# Designing a minibinder for a YrbI family phosphatase

The target is 3-deoxy-D-manno-octulosonate 8-phosphate phosphatase, YrbI family, from an unclassified Hydrogenobaculum.

Target sequence: MNIKLFLSDIDGVLTDGKLYYTKNGEEIKAFNVLDGLGIKLLQSANIKFGVISGRHSEALINRLKELKIDIIYTGNHNKLDIYNKIKKDFALEDEEICYMGDDIVDIPILKRVGLSFAPSNAHDYVKGFCKYITKRQGGDGALREAIEHVLDLTGKLADILKSFDV

Starting binder: GKVEVEYSDEEEGPTALLRFEDGSKLKITKDEDYIDMKLYDKDGKLKGPIFVLAENALSFAGILPPEYEDEIKEAIEELKKR

In silico complex, binder last:
């Protein structure tokens, strides 16, 4: 297995999928620290991590800066078009890419990637297109679980855990 | 540090190329309603990209690279006029 890039949706994967607003219309997002470390471990294994999001918020920007994530694709456009652009930008094939998504708009990408993930609380149709359904829910460590699965399948997880005396 | 900025018209759209003192380069292209920001290190290896709606692009100027945020914002604003 030769995974080079892990792509993730944000809402419903890194978050629980709920929308929270202040009275001033500012969006609040709740992220899980398990996912944050997971992303850093993935990057330490020379696998790139990127995000695809249809929503814009300063909460997202702050989290991306905090985690030093610089592979970012956002906007209101067809997710398949974005996926094809990503493959071109990195010169990657489907088999070299993972994707984690939770809703029917993610299915075009999930059908094509070499390794597809959905959290346990994803839409039922989405689960049918995924090779791995995490036991954890979106926002509750689902991304961390998926990342560890990738690190295990690529033979990198044991050495990483050993560096934490595990 | 110093930033050299060069504007051009490319097939994909109006483009700004920012050259940084460490030899890295940031290519910013206005592609229809989007801003595409690609950072190339001194060896030409791609970092990023950041691909976002032009209306939101200023919020991302501090990510790649953060020390040149103001110069990047100026380039984004110039490209949005075209």
């Amino acid at each position: 297995m030769n995974i080079k890039l892990f792509l993730s949706d944000i809402d419903g994967v890194l978050t629980d999928g709920k929308l929270y607003y202040t009275k001033n219309g500012e969006e609040i997002k709740a992220f899980n620290v398990l996912d944050g470390l997971g992303i850093k471990l993935l990057q330490s294994a020379n696998i790139k991590f990127g995000v695809i999001s249809g929503r814009h918020s300063e909460a997202l920007i702050n989290r991306l800066k905090e985690l030093k994530i610089d592979i970012i694709y956002t906007g209101n456009h067809n997710k398949l078009d974005i996926y094809n652009k990503i493959k071109k930008d990195f010169a990657l094939e489907d088999e070299e890419i993972c994707y984690m998504g939770d809703d029917i708009v993610d299915i075009p990408i999930l059908k094509r990637v070499g390794l597809s993930f959905a959290p346990s609380n994803a839409h039922d149709y989405v689960k049918g297109f995924c090779k791995y359904i995490t036991k954890r829910q979106g926002g509750d460590g689902a991304l961390r679980e998926a990342i560890e699965h990738v690190l295990d399948l690529t033979g990198k997880l044991a050495d990483i855990l050993k560096s934490f005396d595990v | 540090g110093k930033v050299e900025v060069e504007y051009s018209d490319e097939e994909e759209g109006p483009t700004a190329l920012l050259r940084f003192e460490d030899g890295s380069k940031l290519k910013i292209t206005k592609d229809e309603d989007y801003i595409d920001m690609k950072l190339y290190d001194k060896d030409g290896k791609l970092k990023g990209p950041i691909f976002v709606l032009a209306e939101n692009a200023l919020s991302f100027a501090g990510i790649l690279p953060p020390e040149y945020e103001d110069e990047i914002k100026e380039a984004i604003e110039e490209l949005k006029k075209r």

Nothing was measured: all structures and effects on binding are a model's predictions.

## Trial 1: G48S

G48S made predicted binding stronger than in the starting design. The glycine, in binder strand 5, had only grazed target D70, I71 and F90. Serine rested against D70 and hydrogen-bonded to it, while binder L46 gained contact with target F90. A small polar side chain probably suited the neighboring aspartate. This variant became the reference, the best design so far.

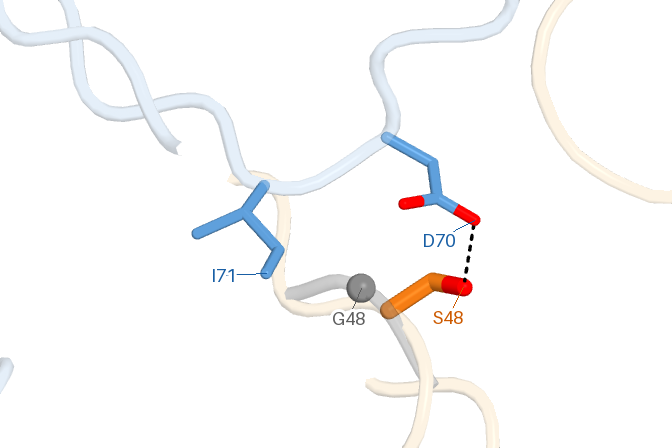
G48S near target D70 and I71, with the old side chain gray, the new one orange and target residues blue. These views use one predicted model apiece and draw its polar contacts as dashes; the discussion ignores those that don't recur across predictions.

## Trial 2: P49A/L53E

Of the reference and the P49A/L53E variant, the better predicted binder was the variant. Both positions lay in strand 5. Alanine kept proline's backbone pairing with target I72 and contacts with Y73 and F90, lost I71, and added backbone hydrogen bonding to D70. Unlike proline, alanine has a backbone NH to donate, which may have extended the strand pairing. Glutamate stayed against target G75, as leucine had, and added a hydrogen bond to T74. Neither swap was tested alone, and both entered the reference.

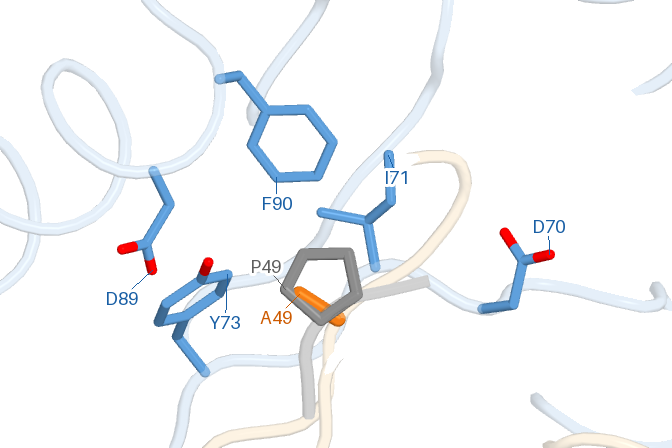
P49A with target D70, I71, Y73, D89 and F90.

## Trial 3: K38L/L46A

Once K38L/L46A was introduced, predicted binding was neither tighter nor weaker, so the reference stayed. In binder strand 4, leucine still touched target D89 but lost lysine's salt bridge to it, along with the like-charge approach to target K85. Those changes may have offset each other. In the loop, A46 kept target F90 and let go of D89.

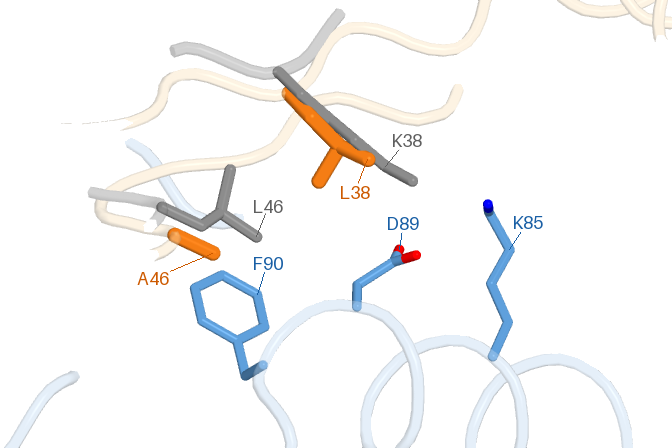
L46A and K38L with target K85, D89 and F90.

## Trial 4: L64I

The binder bearing L64I was predicted to stick about as well as the reference, which was kept. Both isomers lay against target D70 from a binder loop, so the branching of this side chain seemed unimportant.

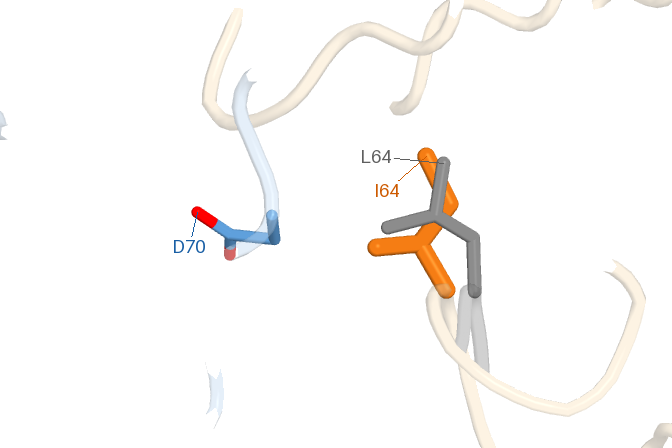
L64I beside target D70.

## Trial 5: Y34F/F51Y

Y34F/F51Y left modelled binding about the same and was not adopted. In strand 4, F34 met target G75 and H77 as tyrosine had. In strand 5, Y51 retained the backbone pairing with target I72 and T74 and the contacts with Y73, I82 and K85, though a further hydrogen bond to T74 disappeared. The rings probably mattered more than their hydroxyls.

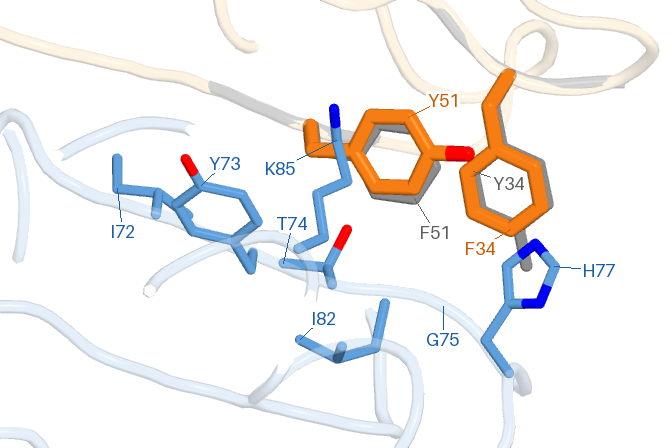
F51Y and Y34F with target I72, Y73, T74, G75, H77, I82 and K85.

## Trial 6: Y34H

Y34H made no real difference to predicted binding, and the reference stood. Histidine exchanged tyrosine's contacts with target G75 and H77 for a hydrogen bond to the T74 backbone, while binder I63 lost touch with target I72. The polar bond may have compensated for the lost packing.

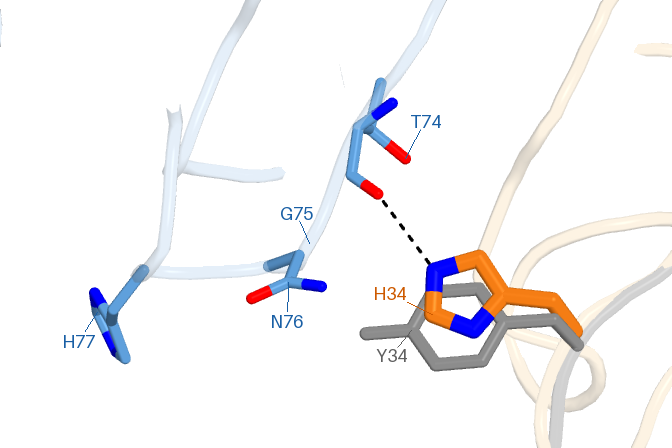
Y34H with target T74, G75, N76 and H77.

## Trial 7: F51W/F60Y

Between the reference and the F51W/F60Y variant, the model favored neither, so the reference remained. Tryptophan preserved the backbone bonds and the contacts with target Y73 and K85, but not I82. In binder helix 1, Y60 kept target I61 and I72 and lost H56. Both sites appeared to accept a different aromatic ring.

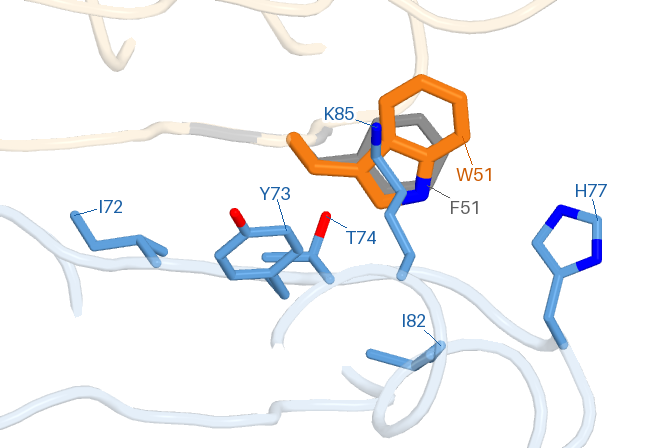
F51W with target I72, Y73, T74, H77, I82 and K85.

## Trial 8: F60M

With F60M in place, expected affinity was essentially unchanged, and the swap was dropped. Methionine lost target H56 but still covered I61 and I72, while binder S59 switched its hydrogen bond from target E58 to H56. Those isoleucines seemed to call for a hydrophobic partner, though not necessarily a ring.

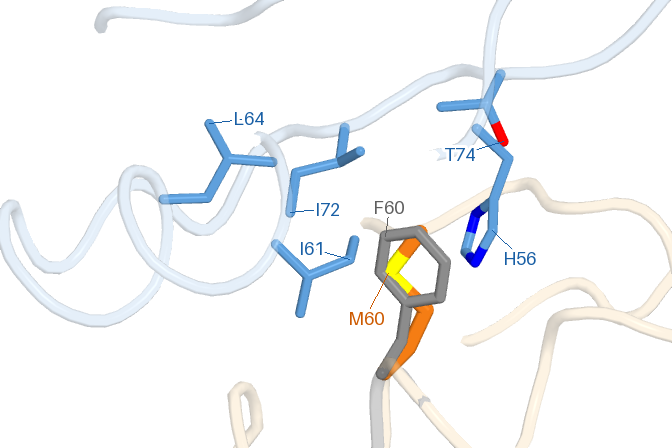
F60M with target H56, I61, L64, I72 and T74.

## Trial 9: S48P/F51S

The binder bearing S48P/F51S was predicted to stick far worse than the reference and was discarded. Proline touched target D70 but lacked serine's hydrogen bond to it. S51 kept the backbone pairing and target Y73, but lost I82, K85 and the additional bond to T74. Binder L64 also left target D70. Losing the large ring and placing proline in the pairing strand were both plausible causes, which this trial could not separate.

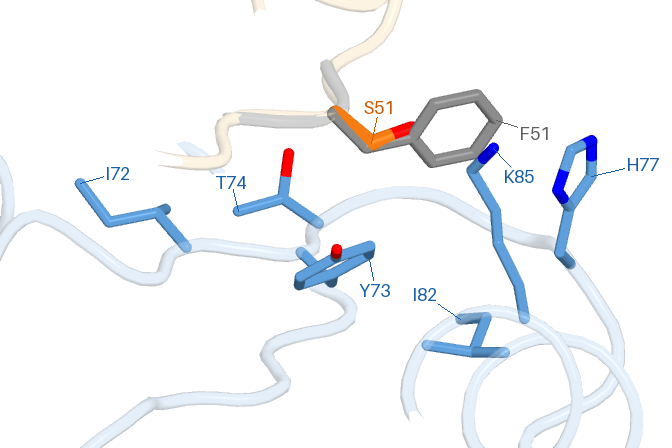
F51S with target I72, Y73, T74, H77, I82 and K85.

## Trial 10: A49K/G62Q

A49K/G62Q worsened modelled binding, so the reference held. K49 kept alanine's contacts and formed a salt bridge with target D89, but also came near the positive target K85. Binder K38 lost its close packing with D89. In a binder loop, Q62 touched and hydrogen-bonded to target K65, which glycine had only brushed. Crowding of positive charges, or the loss of a flexible glycine, may have outweighed the new bonds.

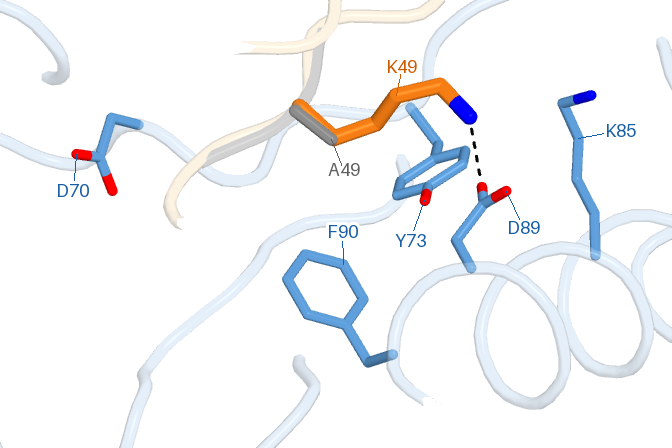
A49K with target D70, Y73, K85, D89 and F90.

## Trial 11: E53Q

E53Q made predicted binding neither stronger nor weaker and was not kept. Glutamine stayed against target G75 but lost the hydrogen bond to T74. Neither that bond nor the negative charge seemed essential, which pointed toward P49A as the source of the gain in trial 2 without proving it.

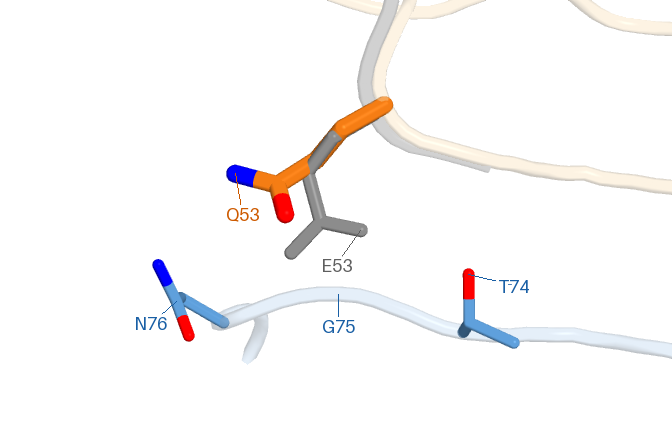
E53Q with target T74, G75 and N76.

## Trial 12: Y34H/G62K

Of the reference and the Y34H/G62K variant, neither was the better predicted binder, so the reference stayed. H34 hydrogen-bonded to the target T74 backbone and kept H77, but lost G75. Replacing glycine, K62 formed a salt bridge with target E58, hydrogen-bonded to target N62 and lay against I61 and K65. Binder V52 gained target T74, whereas binder F51 lost its additional bond to T74 and binder L64 left target D70. Gains and losses may have balanced.

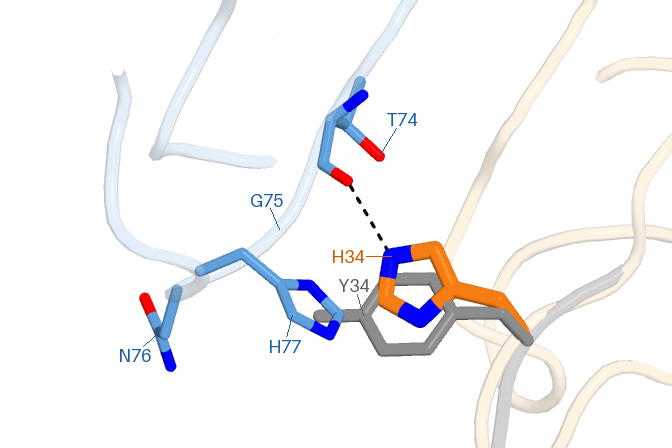
Y34H with target T74, G75, N76 and H77.

## Trial 13: K38F/K47L

Once K38F/K47L was introduced, the design became a weaker predicted binder and was set aside. F38 touched target D89 without lysine's salt bridge. In strand 5, L47 made a backbone hydrogen bond to target K48, which the original lysine had only skimmed. Binder S48 lost its hydrogen bond to target D70, and binder I63 and L64 both left that aspartate. Since trial 3 had tolerated losing the salt bridge, disruption around D70 seemed the likelier cause, though neither swap could be singled out.

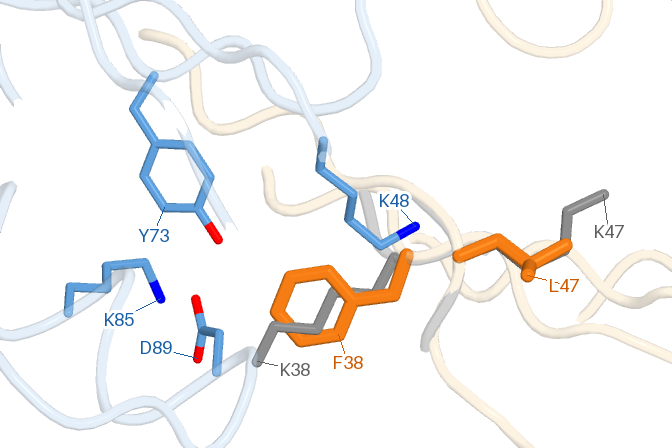
K38F and K47L with target K48, Y73, K85 and D89.

## Trial 14: Y34F

The binder bearing Y34F alone was expected to hold the target about as well as the reference, which was retained. Phenylalanine reproduced tyrosine's contacts with target G75 and H77, again suggesting that the hydroxyl was dispensable.

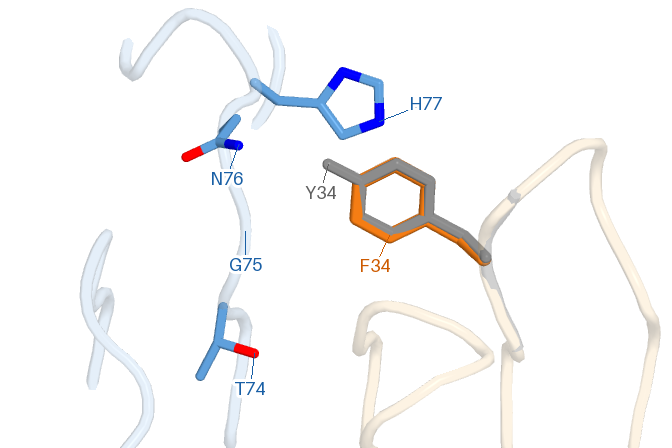
Y34F with target T74, G75, N76 and H77.

## Trial 15: L46R

L46R weakened modelled binding and was rejected. Arginine kept leucine's contacts with target D89 and F90 and added a hydrogen bond to the D89 backbone, so the contacts did not explain the decline. One possibility was the cost of stripping water from a charged group beside F90 without forming a salt bridge.

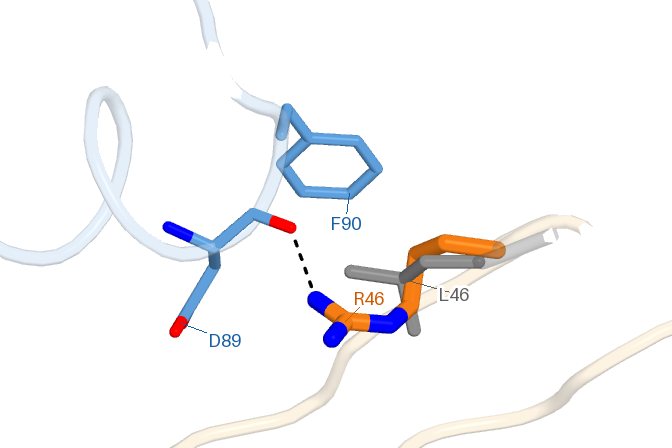
L46R with target D89 and F90.

## Trial 16: L46A

L46A left predicted binding about the same and was not adopted. Alanine lost target D89 but still reached F90, suggesting that a small nonpolar side chain sufficed in this loop.

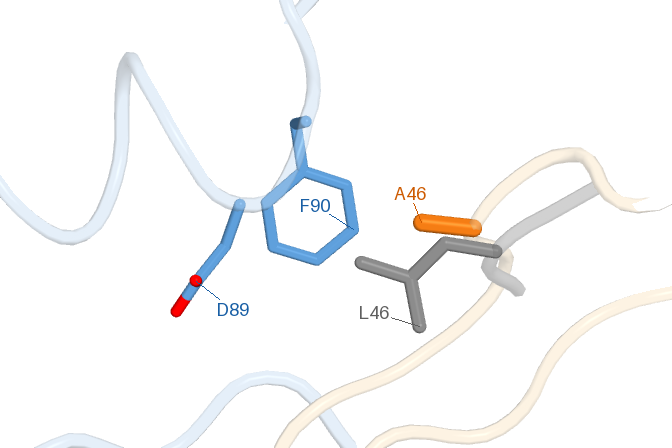
L46A with target D89 and F90.

## What this target wants from a binder

The best design was the trial 2 variant, carrying G48S/P49A/L53E. It was predicted to bind far better than the start, with a confidently modelled interface.

Final binder: GKVEVEYSDEEEGPTALLRFEDGSKLKITKDEDYIDMKLYDKDGKLKSAIFVEAENALSFAGILPPEYEDEIKEAIEELKKR

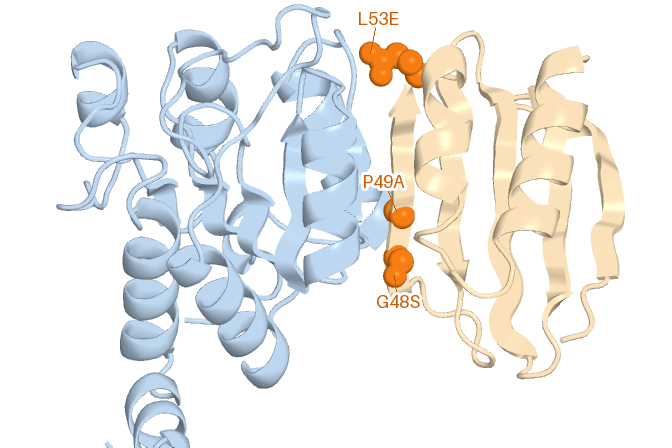
The final complex, with the target pale blue, the binder pale orange and side chains differing from the start as orange spheres.

The predictions favored a binder strand whose backbone, at positions 49 and 51, paired with target D70, I72 and T74. Along it, they favored serine at 48 to hydrogen-bond with target D70, alanine at 49 beside target Y73 and F90, and an aromatic ring at 51 against target Y73 and K85. Binder position 53 accepted glutamate or glutamine.

Around that strand, the predictions tolerated a large, mostly hydrophobic residue at binder position 60 over target I61 and I72, leucine or alanine at 46 beside target F90, leucine or isoleucine at 64, and tyrosine, phenylalanine or histidine at 34.

They disfavored arginine at binder position 46 and the pairs S48P/F51S, A49K/G62Q and K38F/K47L. Extra hydrogen bonds and salt bridges did not reliably improve predicted binding, and both variants that lost the bond between binder S48 and target D70 fared worse.